# Shaping a nanobody against FliS

Our target is FliS, a bacterial chaperone for flagellin. The site lies on its helices, where hydrophobic side chains sit among small polar residues and several charges.

Here is the target: MKTSQAIMAFSQSEKVKTSLICASQSLELLAGMPFTEKEGAQKVIRMNIEMMRQEIQLARNLTGDELWDEIEKNISRAVVMIDSGVAPEAVVHLTQALSQVTSIGHRSMTVLKEEGLL

And here is our starting binder, a nanobody: ELQLVESGGGLVQAGGSLTVSCAASGFTDNTYFWGWSRQAPGKERELVAAIRKSGIKAYADTVKGRFTISRDNAKNTLYLQMNSLKPEDTAMYYCAKLSVDAGFATMYWGQGTQVTVSG

In silico complex, binder last:
Amino acid sequence: MKTSQAIMAFSQSEKVKTSLICASQSLELLAGMPFTEKEGAQKVIRMNIEMMRQEIQLARNLTGDELWDEIEKNISRAVVMIDSGVAPEAVVHLTQALSQVTSIGHRSMTVLKEEGLL
Amino acid sequence: ELQLVESGGGLVQAGGSLTVSCAASGFTDNTYFWGWSRQAPGKERELVAAIRKSGIKAYADTVKGRFTISRDNAKNTLYLQMNSLKPEDTAMYYCAKLSVDAGFATMYWGQGTQVTVSG
Repeated sequence: MKTSQAIMAFSQSEKVKTSLICASQSLELLAGMPFTEKEGAQKVIRMNIEMMRQEIQLARNLTGDELWDEIEKNISRAVVMIDSGVAPEAVVHLTQALSQVTSIGHRSMTVLKEEGLL
Repeated sequence: ELQLVESGGGLVQAGGSLTVSCAASGFTDNTYFWGWSRQAPGKERELVAAIRKSGIKAYADTVKGRFTISRDNAKNTLYLQMNSLKPEDTAMYYCAKLSVDAGFATMYWGQGTQVTVSG
């Protein structure tokens, strides 16, 4: 992995990691909300997930790493669960996506440390 | 000092059972998930199982129904009970904990414990 590719992979993995944490925690909060507030909160969470999918697509395009395609598949599974009203099942899929994103972050960070940039 | 220490790995025959443990020290309660990944020779590290602070559990499809993740909060220890073990479960098993401090999420890894399934 070239240094420039490692910088891009690290940057995108950190953005998507933060978004996944936010989405997952928001979905857990949703489960405890009064029924009258759930629909509005779900719409906001879905918008944030769609913004994250744009960052995943950008990461795929910038790096060419096919692991981003697998991450997107897990996001798609999570979206199906959210739209079906089973938010806890969505969090399972987001947890798998998060593990994949942190694997990319770990590899890129290793390269940057070897180059003396971290 | 933040530490994750795995133990309980070893050699076991196919069809057997094994429990691996991960003791954590120095962590605050800002954990988003705590789990197990594994790495076989020549392969990428893969998620095996994770448990979130909420209690939600995630398993890799390859281990569902055979592996059980659990946490003992009093001992600050994570467990992975592995049943019906197969040769393809042979790997170094790493404990991983994702914690947030000041808005920055950091993944912490242990040194790993080897699980070898023969036969």

Numbering runs sequentially along each chain, without an antibody scheme. All the structures and binding effects I describe come from computational prediction, not from experiments.

At the start, all three binding loops take part. CDR1 lies against target Ile21, Gln25 and Leu98, CDR2 reaches from target Glu28 to Gln96, and CDR3 meets target Glu14, Lys17, Ile21 and Thr102. Each trial mutates the running best, and mutations carry forward only when predicted binding improves.

## CDR2 and its neighbouring loops

Trial 1 changes binder Arg52 to Lys. The arginine forms a salt bridge with target Glu28, rests on Val91 and hydrogen-bonds to Thr95. Benchmarked against the running best, the variant ranks lower for predicted binding. It cannot be placed reliably on the target. Since lysine keeps the charge, arginine's reach or branched hydrogen-bonding tip probably matters.

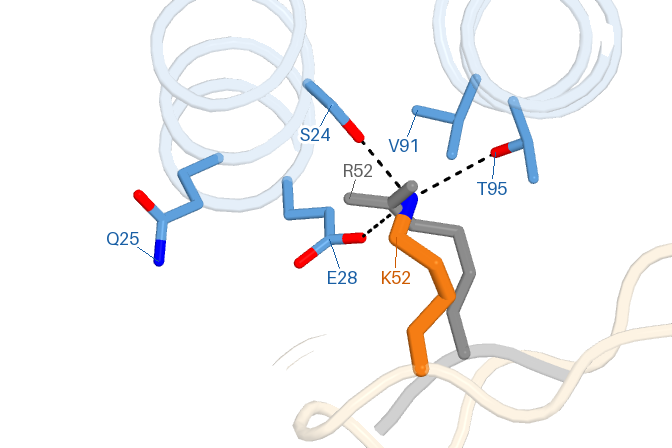
Binder Arg52 to Lys near target Glu28, Val91 and Thr95, with the old side chain gray, the new one orange and target residues blue. Each close-up shows one of several predicted models, with close polar atoms joined by dashes; the text counts only contacts that most of the models share.

Trial 2 combines binder Tyr32 to Leu, Ile56 to Arg and Asp101 to Leu. The tyrosine touches target Ile21 and Gln25, the isoleucine touches Pro88, and the aspartate has no regular partner. The outcome is a predicted loss of binding. With no trustworthy pose, we cannot assign blame among the three.

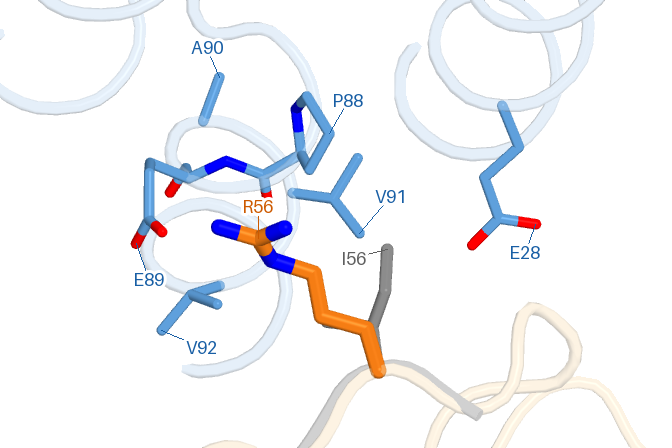
Binder Ile56 to Arg, laid onto the earlier design's pose, near target Glu28, Pro88 and Val91.

Trial 3 pairs binder Arg52 to Phe with Ala105 to Leu. The arginine bridges to target Glu28, while the alanine touches target Lys17 and Ile21, with a backbone hydrogen bond to the lysine. Versus the running best, the pair is predicted to bind worse. No clear pose emerges. Losing arginine's polar contacts is a plausible cause, though neither mutation is isolated.

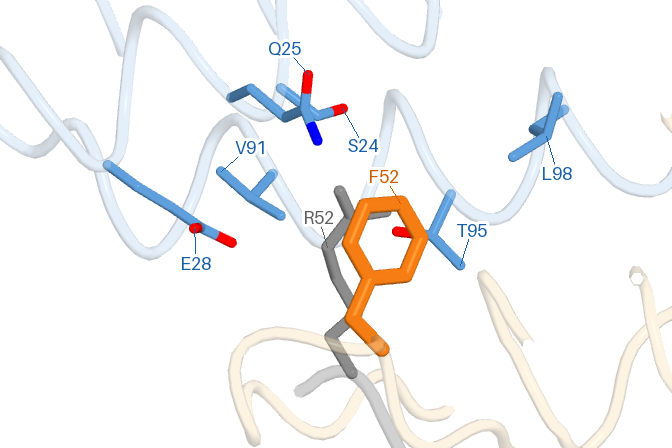
Binder Arg52 to Phe near target Glu28, Val91 and Thr95.

## Around target Glu14 and Glu28

Trial 4 changes binder Phe104 to Arg, replacing a CDR3 ring that lies against target Glu14. Benchmarked against the running best, it ranks about equally for predicted binding. The arginine finds no lasting contact, despite the nearby opposite charge, which suggests the ring contributes little.

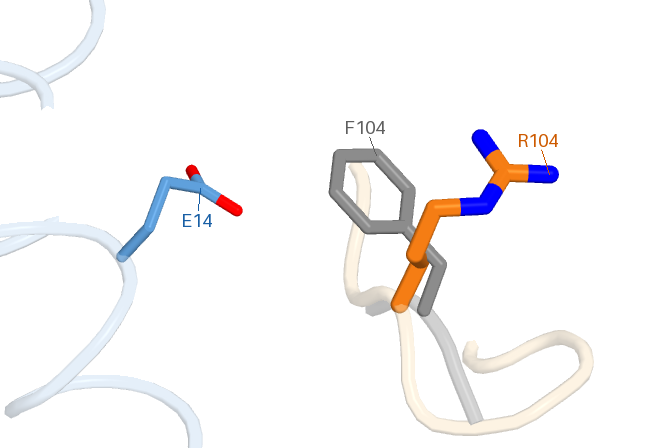
Binder Phe104 to Arg beside target Glu14.

Trial 5 tries binder Phe104 to Arg together with Val100 to Leu. The ring meets target Glu14, and the valine only grazes target Ile21. The outcome is no real change in predicted binding. Both replacements merely brush those same partners, so they probably sit too far out to matter much.

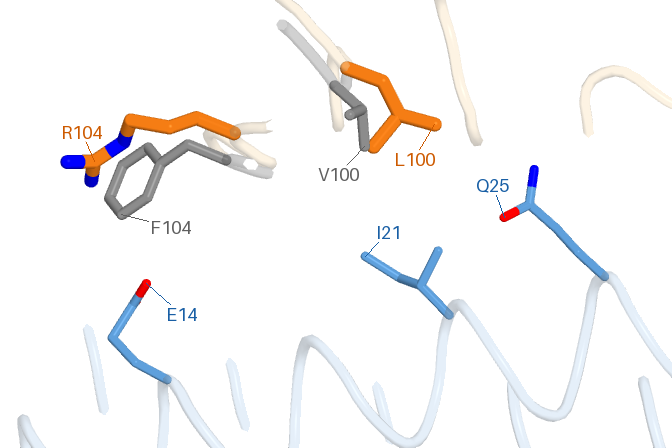
Binder Val100 to Leu and Phe104 to Arg near target Glu14, Ile21 and Gln25.

Trial 6 changes binder Ser54 to Lys in CDR2, where the serine hydrogen-bonds to target Glu28. Versus the running best, it is expected to bind worse. Its placement becomes uncertain. You might expect a salt bridge, but lysine may be too long for a spot that suits a short hydroxyl side chain.

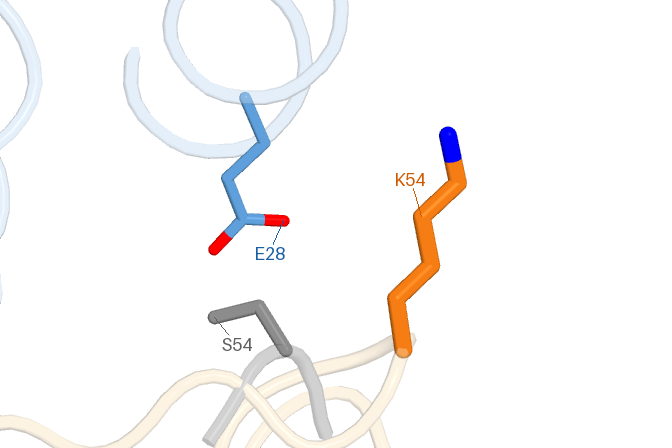
Binder Ser54 to Lys beside target Glu28.

Trial 7 makes two CDR3 mutations, Ala105 to Leu and Met107 to Asp. The alanine sits against target Lys17 and Ile21, and the methionine against Thr102. Benchmarked against the running best, this variant ranks higher for predicted binding, and we keep both.

Binder Leu105 retains the contact with target Ile21. Binder Asp107 still touches target Thr102 and gains a salt bridge to Lys17, which may outweigh repulsion from nearby Glu14. Meanwhile, binder Arg52 loses its bridge to target Glu28 and gains a hydrogen bond to Ser24. We cannot credit either mutation alone.

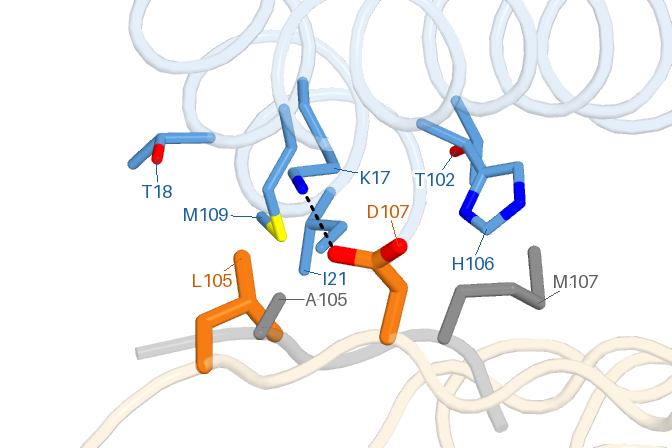
Binder Ala105 to Leu and Met107 to Asp near target Lys17, Ile21 and Thr102.

## The face between target Ile21 and Thr102

Trial 8 tests binder Tyr32 to Leu alone, removing the CDR1 ring that covers target Ile21 and Gln25. The outcome is essentially unchanged predicted binding, so tyrosine stays. Leucine touches only target Ile21, and that hydrophobic contact seems sufficient in this setting.

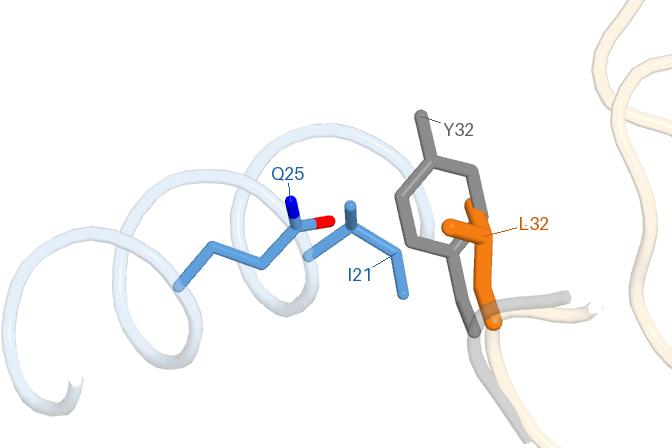
Binder Tyr32 to Leu beside target Ile21 and Gln25.

Trial 9 combines binder Tyr32 to Phe, Arg52 to Tyr and Ile56 to Leu. On the target, the tyrosine meets Ile21 and Gln25, the arginine hydrogen-bonds to Ser24 and Thr95, and the isoleucine now touches Val91. Versus the running best, the variant is predicted to bind far worse. There is no dependable pose to inspect, but I suspect the least conservative change, at position 52.

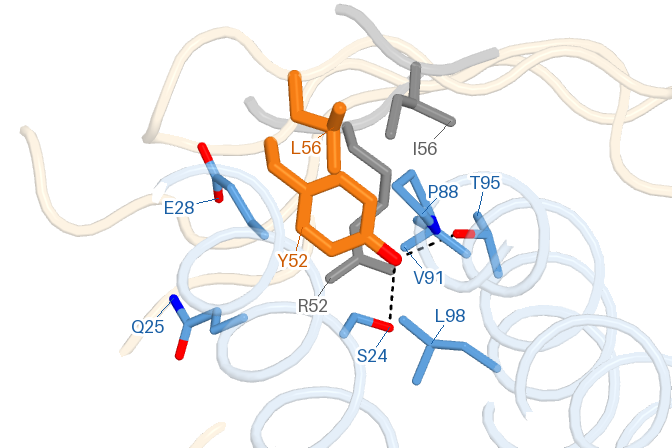
Binder Arg52 to Tyr and Ile56 to Leu near target Ser24, Pro88, Val91 and Thr95.

Trial 10 takes binder Tyr32 to Phe, beside target Ile21 and Gln25, and binder Arg52 to Phe, beside target Ser24 and Thr95. Benchmarked against the running best, it ranks far lower for predicted binding. Its position is unresolved, possibly because phenylalanine cannot supply arginine's hydrogen bonds.

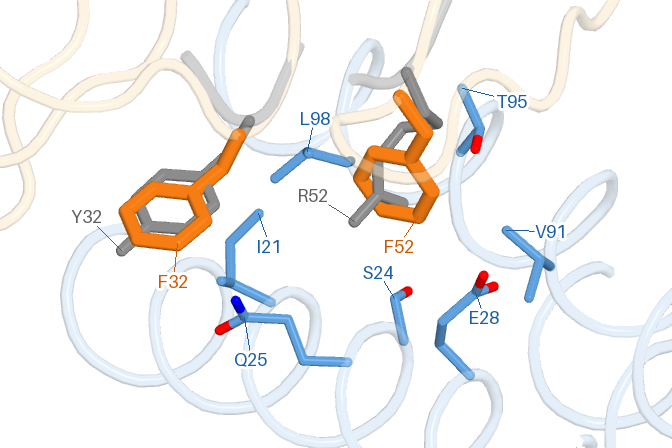
Binder Arg52 to Phe and Tyr32 to Phe near target Ile21, Ser24, Gln25 and Thr95.

Trial 11 pairs binder Tyr59 to Asn with Asp107 to Trp. The tyrosine has a backbone hydrogen bond with target Gln96, and the aspartate engages target Lys17 and Thr102. The outcome is a large predicted loss of binding, with no convincing pose. Trading a salt bridge for a bulky ring could be costly, but so could removing a tyrosine that may support CDR2.

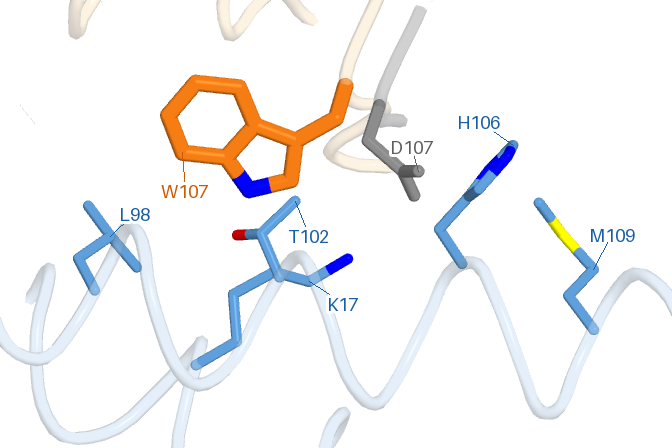
Binder Asp107 to Trp near target Lys17, Thr102 and His106.

Trial 12 changes binder Phe33 to Trp, Arg52 to Gln and Tyr59 to Asn. The phenylalanine nestles against target Thr95, Leu98 and Ser99, the arginine bonds to Ser24 and Thr95, and the tyrosine to Gln96. Versus the running best, this design is expected to bind far worse. It settles into no reliable arrangement. Crowding from the larger ring and glutamine's shorter reach are both possible causes.

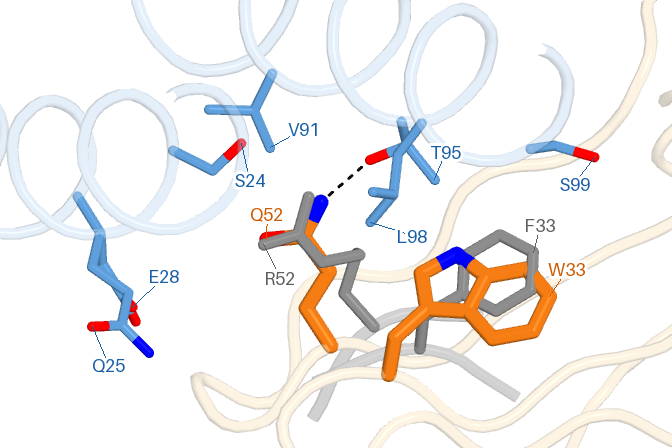
Binder Arg52 to Gln and Phe33 to Trp near target Ser24, Thr95, Leu98 and Ser99.

Trial 13 spans the binder's loops with Tyr32 to Glu, Ala58 to Glu and Leu98 to Phe. The tyrosine contacts target Ile21 and Gln25, the alanine Thr95, and the leucine Lys17, Ile21 and the target's own Leu98. Benchmarked against the running best, it ranks far lower for predicted binding. The new contacts are uncertain, but burying two carboxylates against uncharged surface may be expensive.

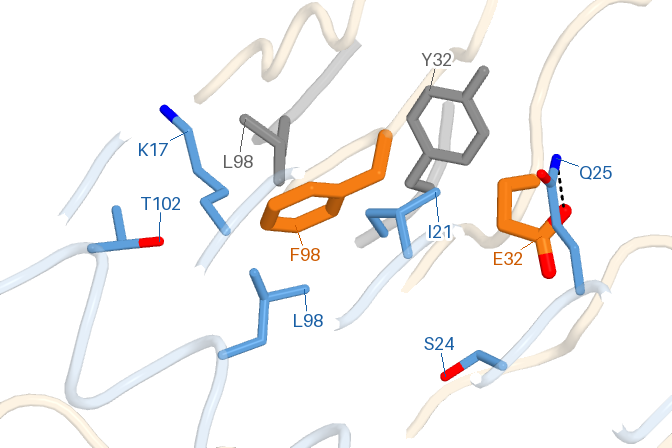
Binder Leu98 to Phe and Tyr32 to Glu near target Lys17, Ile21, Gln25 and Leu98.

Trial 14 tests binder Arg52 to Tyr alone, at the hydrogen bonds to target Ser24 and Thr95. The outcome is a large loss of predicted binding, and the pose is again undefined. This time one mutation is responsible. A rigid ring with a single hydroxyl apparently cannot replace arginine's flexible arm and multiple donors.

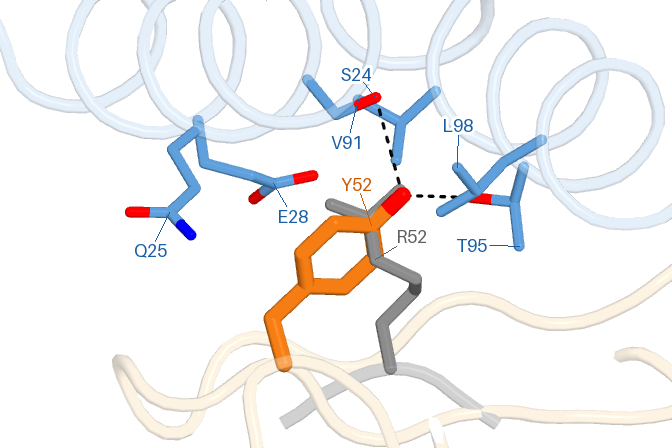
Binder Arg52 to Tyr near target Ser24, Glu28 and Thr95.

Trial 15 combines binder Tyr32 to Gln, Ala58 to Ile and Leu98 to Trp. On the target, the tyrosine touches Ile21 and Gln25, the alanine Thr95, and the leucine Lys17, Ile21 and Leu98. Versus the running best, the variant is predicted to bind far better, and all three mutations carry forward.

Binder Gln32 touches target Ile21 and hydrogen-bonds to Gln25. Binder Ile58 spans target Val92 and Thr95. Binder Trp98 lies on target Ser99 and Thr102, hydrogen-bonding to the threonine. The pose shifts, restoring the bridge from binder Arg52 to target Glu28 and adding one from binder Lys64 to target Glu89, while binder Glu44 parts from target Arg107. Fuller packing along the helix probably helps, but the credit belongs to the set.

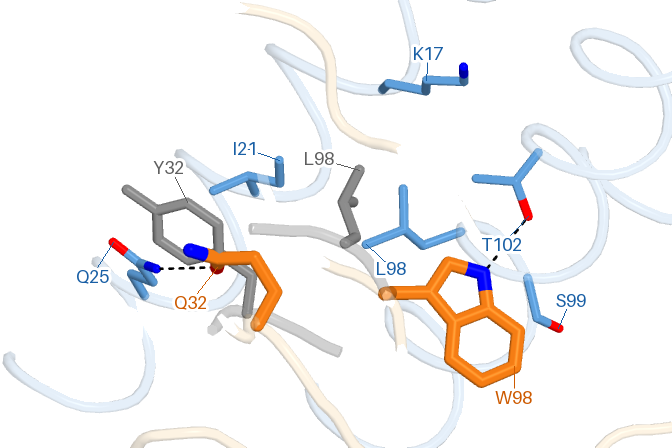
Binder Leu98 to Trp and Tyr32 to Gln near target Ile21, Gln25, Ser99 and Thr102.

## Around target Gln25 and Thr95

Trial 16 pairs binder Phe33 to Tyr with Arg52 to Lys. The ring contacts target Thr95, Leu98 and Ser99, and the arginine links target Ser24, Glu28, Val91 and Thr95. Benchmarked against the running best, the pair ranks far lower for predicted binding. In a shifted pose, both new residues hydrogen-bond to target Ser24, and lysine keeps the Glu28 bridge but lacks the Thr95 bond. That missing bond may matter, as may rearranged CDR3 contacts.

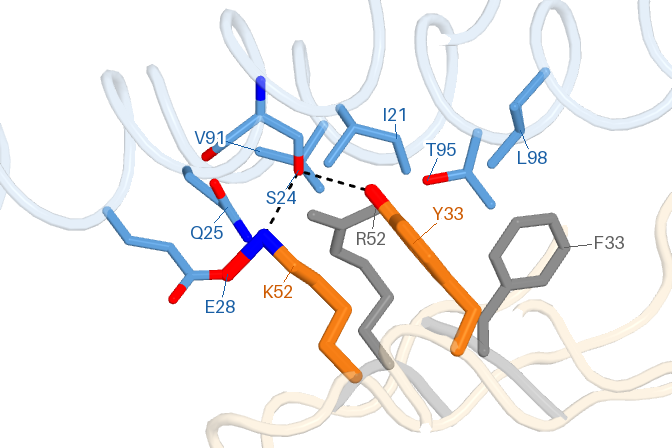
Binder Arg52 to Lys and Phe33 to Tyr near target Ser24, Glu28, Thr95 and Leu98.

Trial 17 changes binder Ile58 to Arg, Phe104 to Ile and Asp107 to Ser. The isoleucine covers target Val92 and Thr95, the ring meets Phe10 and Glu14, and the aspartate now only skims Thr102 and His106. The outcome is a large predicted loss of binding. The nanobody docks differently, with its Arg58 bridging to target Glu89 and the other replacements making little contact. The new charge pair seemingly cannot compensate for the lost fit.

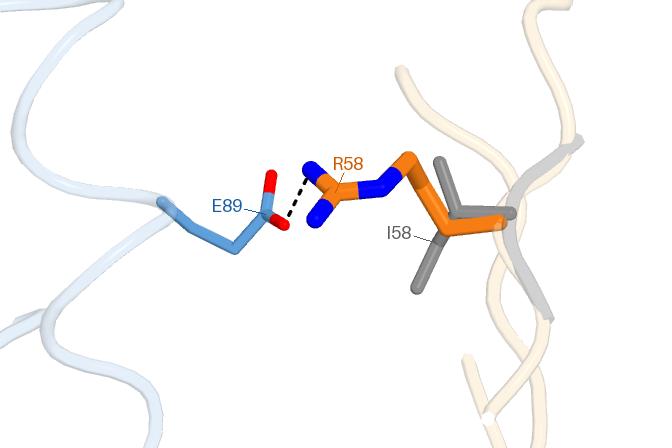
Binder Ile58 to Arg beside target Glu89, with the old binder laid onto the new pose.

Trial 18 changes binder Gln32 to Leu. The glutamine touches target Ile21 and hydrogen-bonds to Gln25. Versus the running best, the variant is predicted to bind better, and we keep it. Leucine rests on target Gln25, while CDR2 gains packing against target Glu28, Val91 and Thr95 and some other contacts slip away. The local contacts do not explain the gain. Since leucine only matched tyrosine earlier, its value may depend on what it replaces and on the surrounding pose.

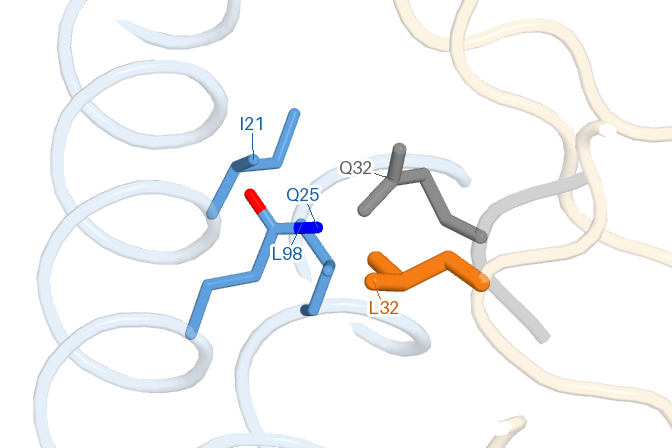
Binder Gln32 to Leu near target Ile21, Gln25 and Leu98.

## The whole interface

That design is our overall best: ELQLVESGGGLVQAGGSLTVSCAASGFTDNTLFWGWSRQAPGKERELVAAIRKSGIKIYADTVKGRFTISRDNAKNTLYLQMNSLKPEDTAMYYCAKWSVDAGFLTDYWGQGTQVTVSG

Relative to the start, it carries Tyr32 to Leu, Ala58 to Ile, Leu98 to Trp, Ala105 to Leu and Met107 to Asp. Its predicted binding is far better, and its interface is modelled with confidence.

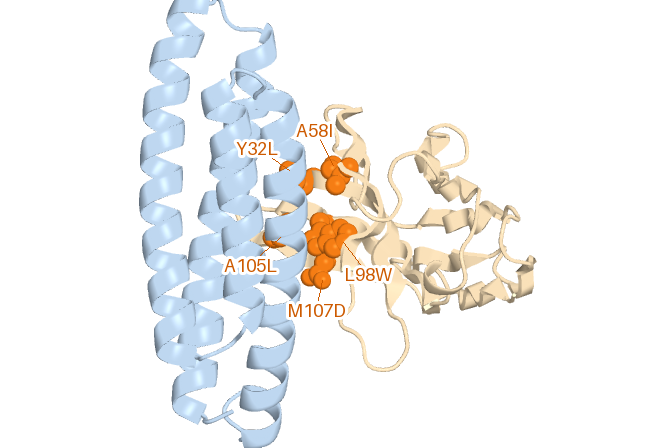
The final complex, with the target pale blue, the binder pale orange and side chains that differ from the start as orange spheres.

So what does FliS want? Above all, the predictions favor arginine at binder position 52, joining target Ser24, Glu28 and Thr95, with a small serine at binder position 54 also engaging Glu28.

Around that polar anchor they favor hydrophobic packing: binder Phe33 on target Thr95 and Leu98, binder Ile58 on target Val92, Thr95 and Gln96, binder Trp98 on target Ser99 with a hydrogen bond to Thr102, and binder Leu105 on target Ile21 and Leu98. Leucine suits binder position 32, against target Gln25. At the edge, binder Asp107 hydrogen-bonds to target His106, and framework Glu44 pairs with target Arg107. The choices at binder positions 58, 98, 105 and 107 are supported only in combination, while 100 and 104 seem tolerant.

The predictions disfavor replacing binder Arg52, even with lysine, or putting lysine at 54. More tentatively, they disfavor charge at binder position 58 and a bulky ring at 107. Across this surface, they favor a side chain that fits over one that merely offers the opposite charge.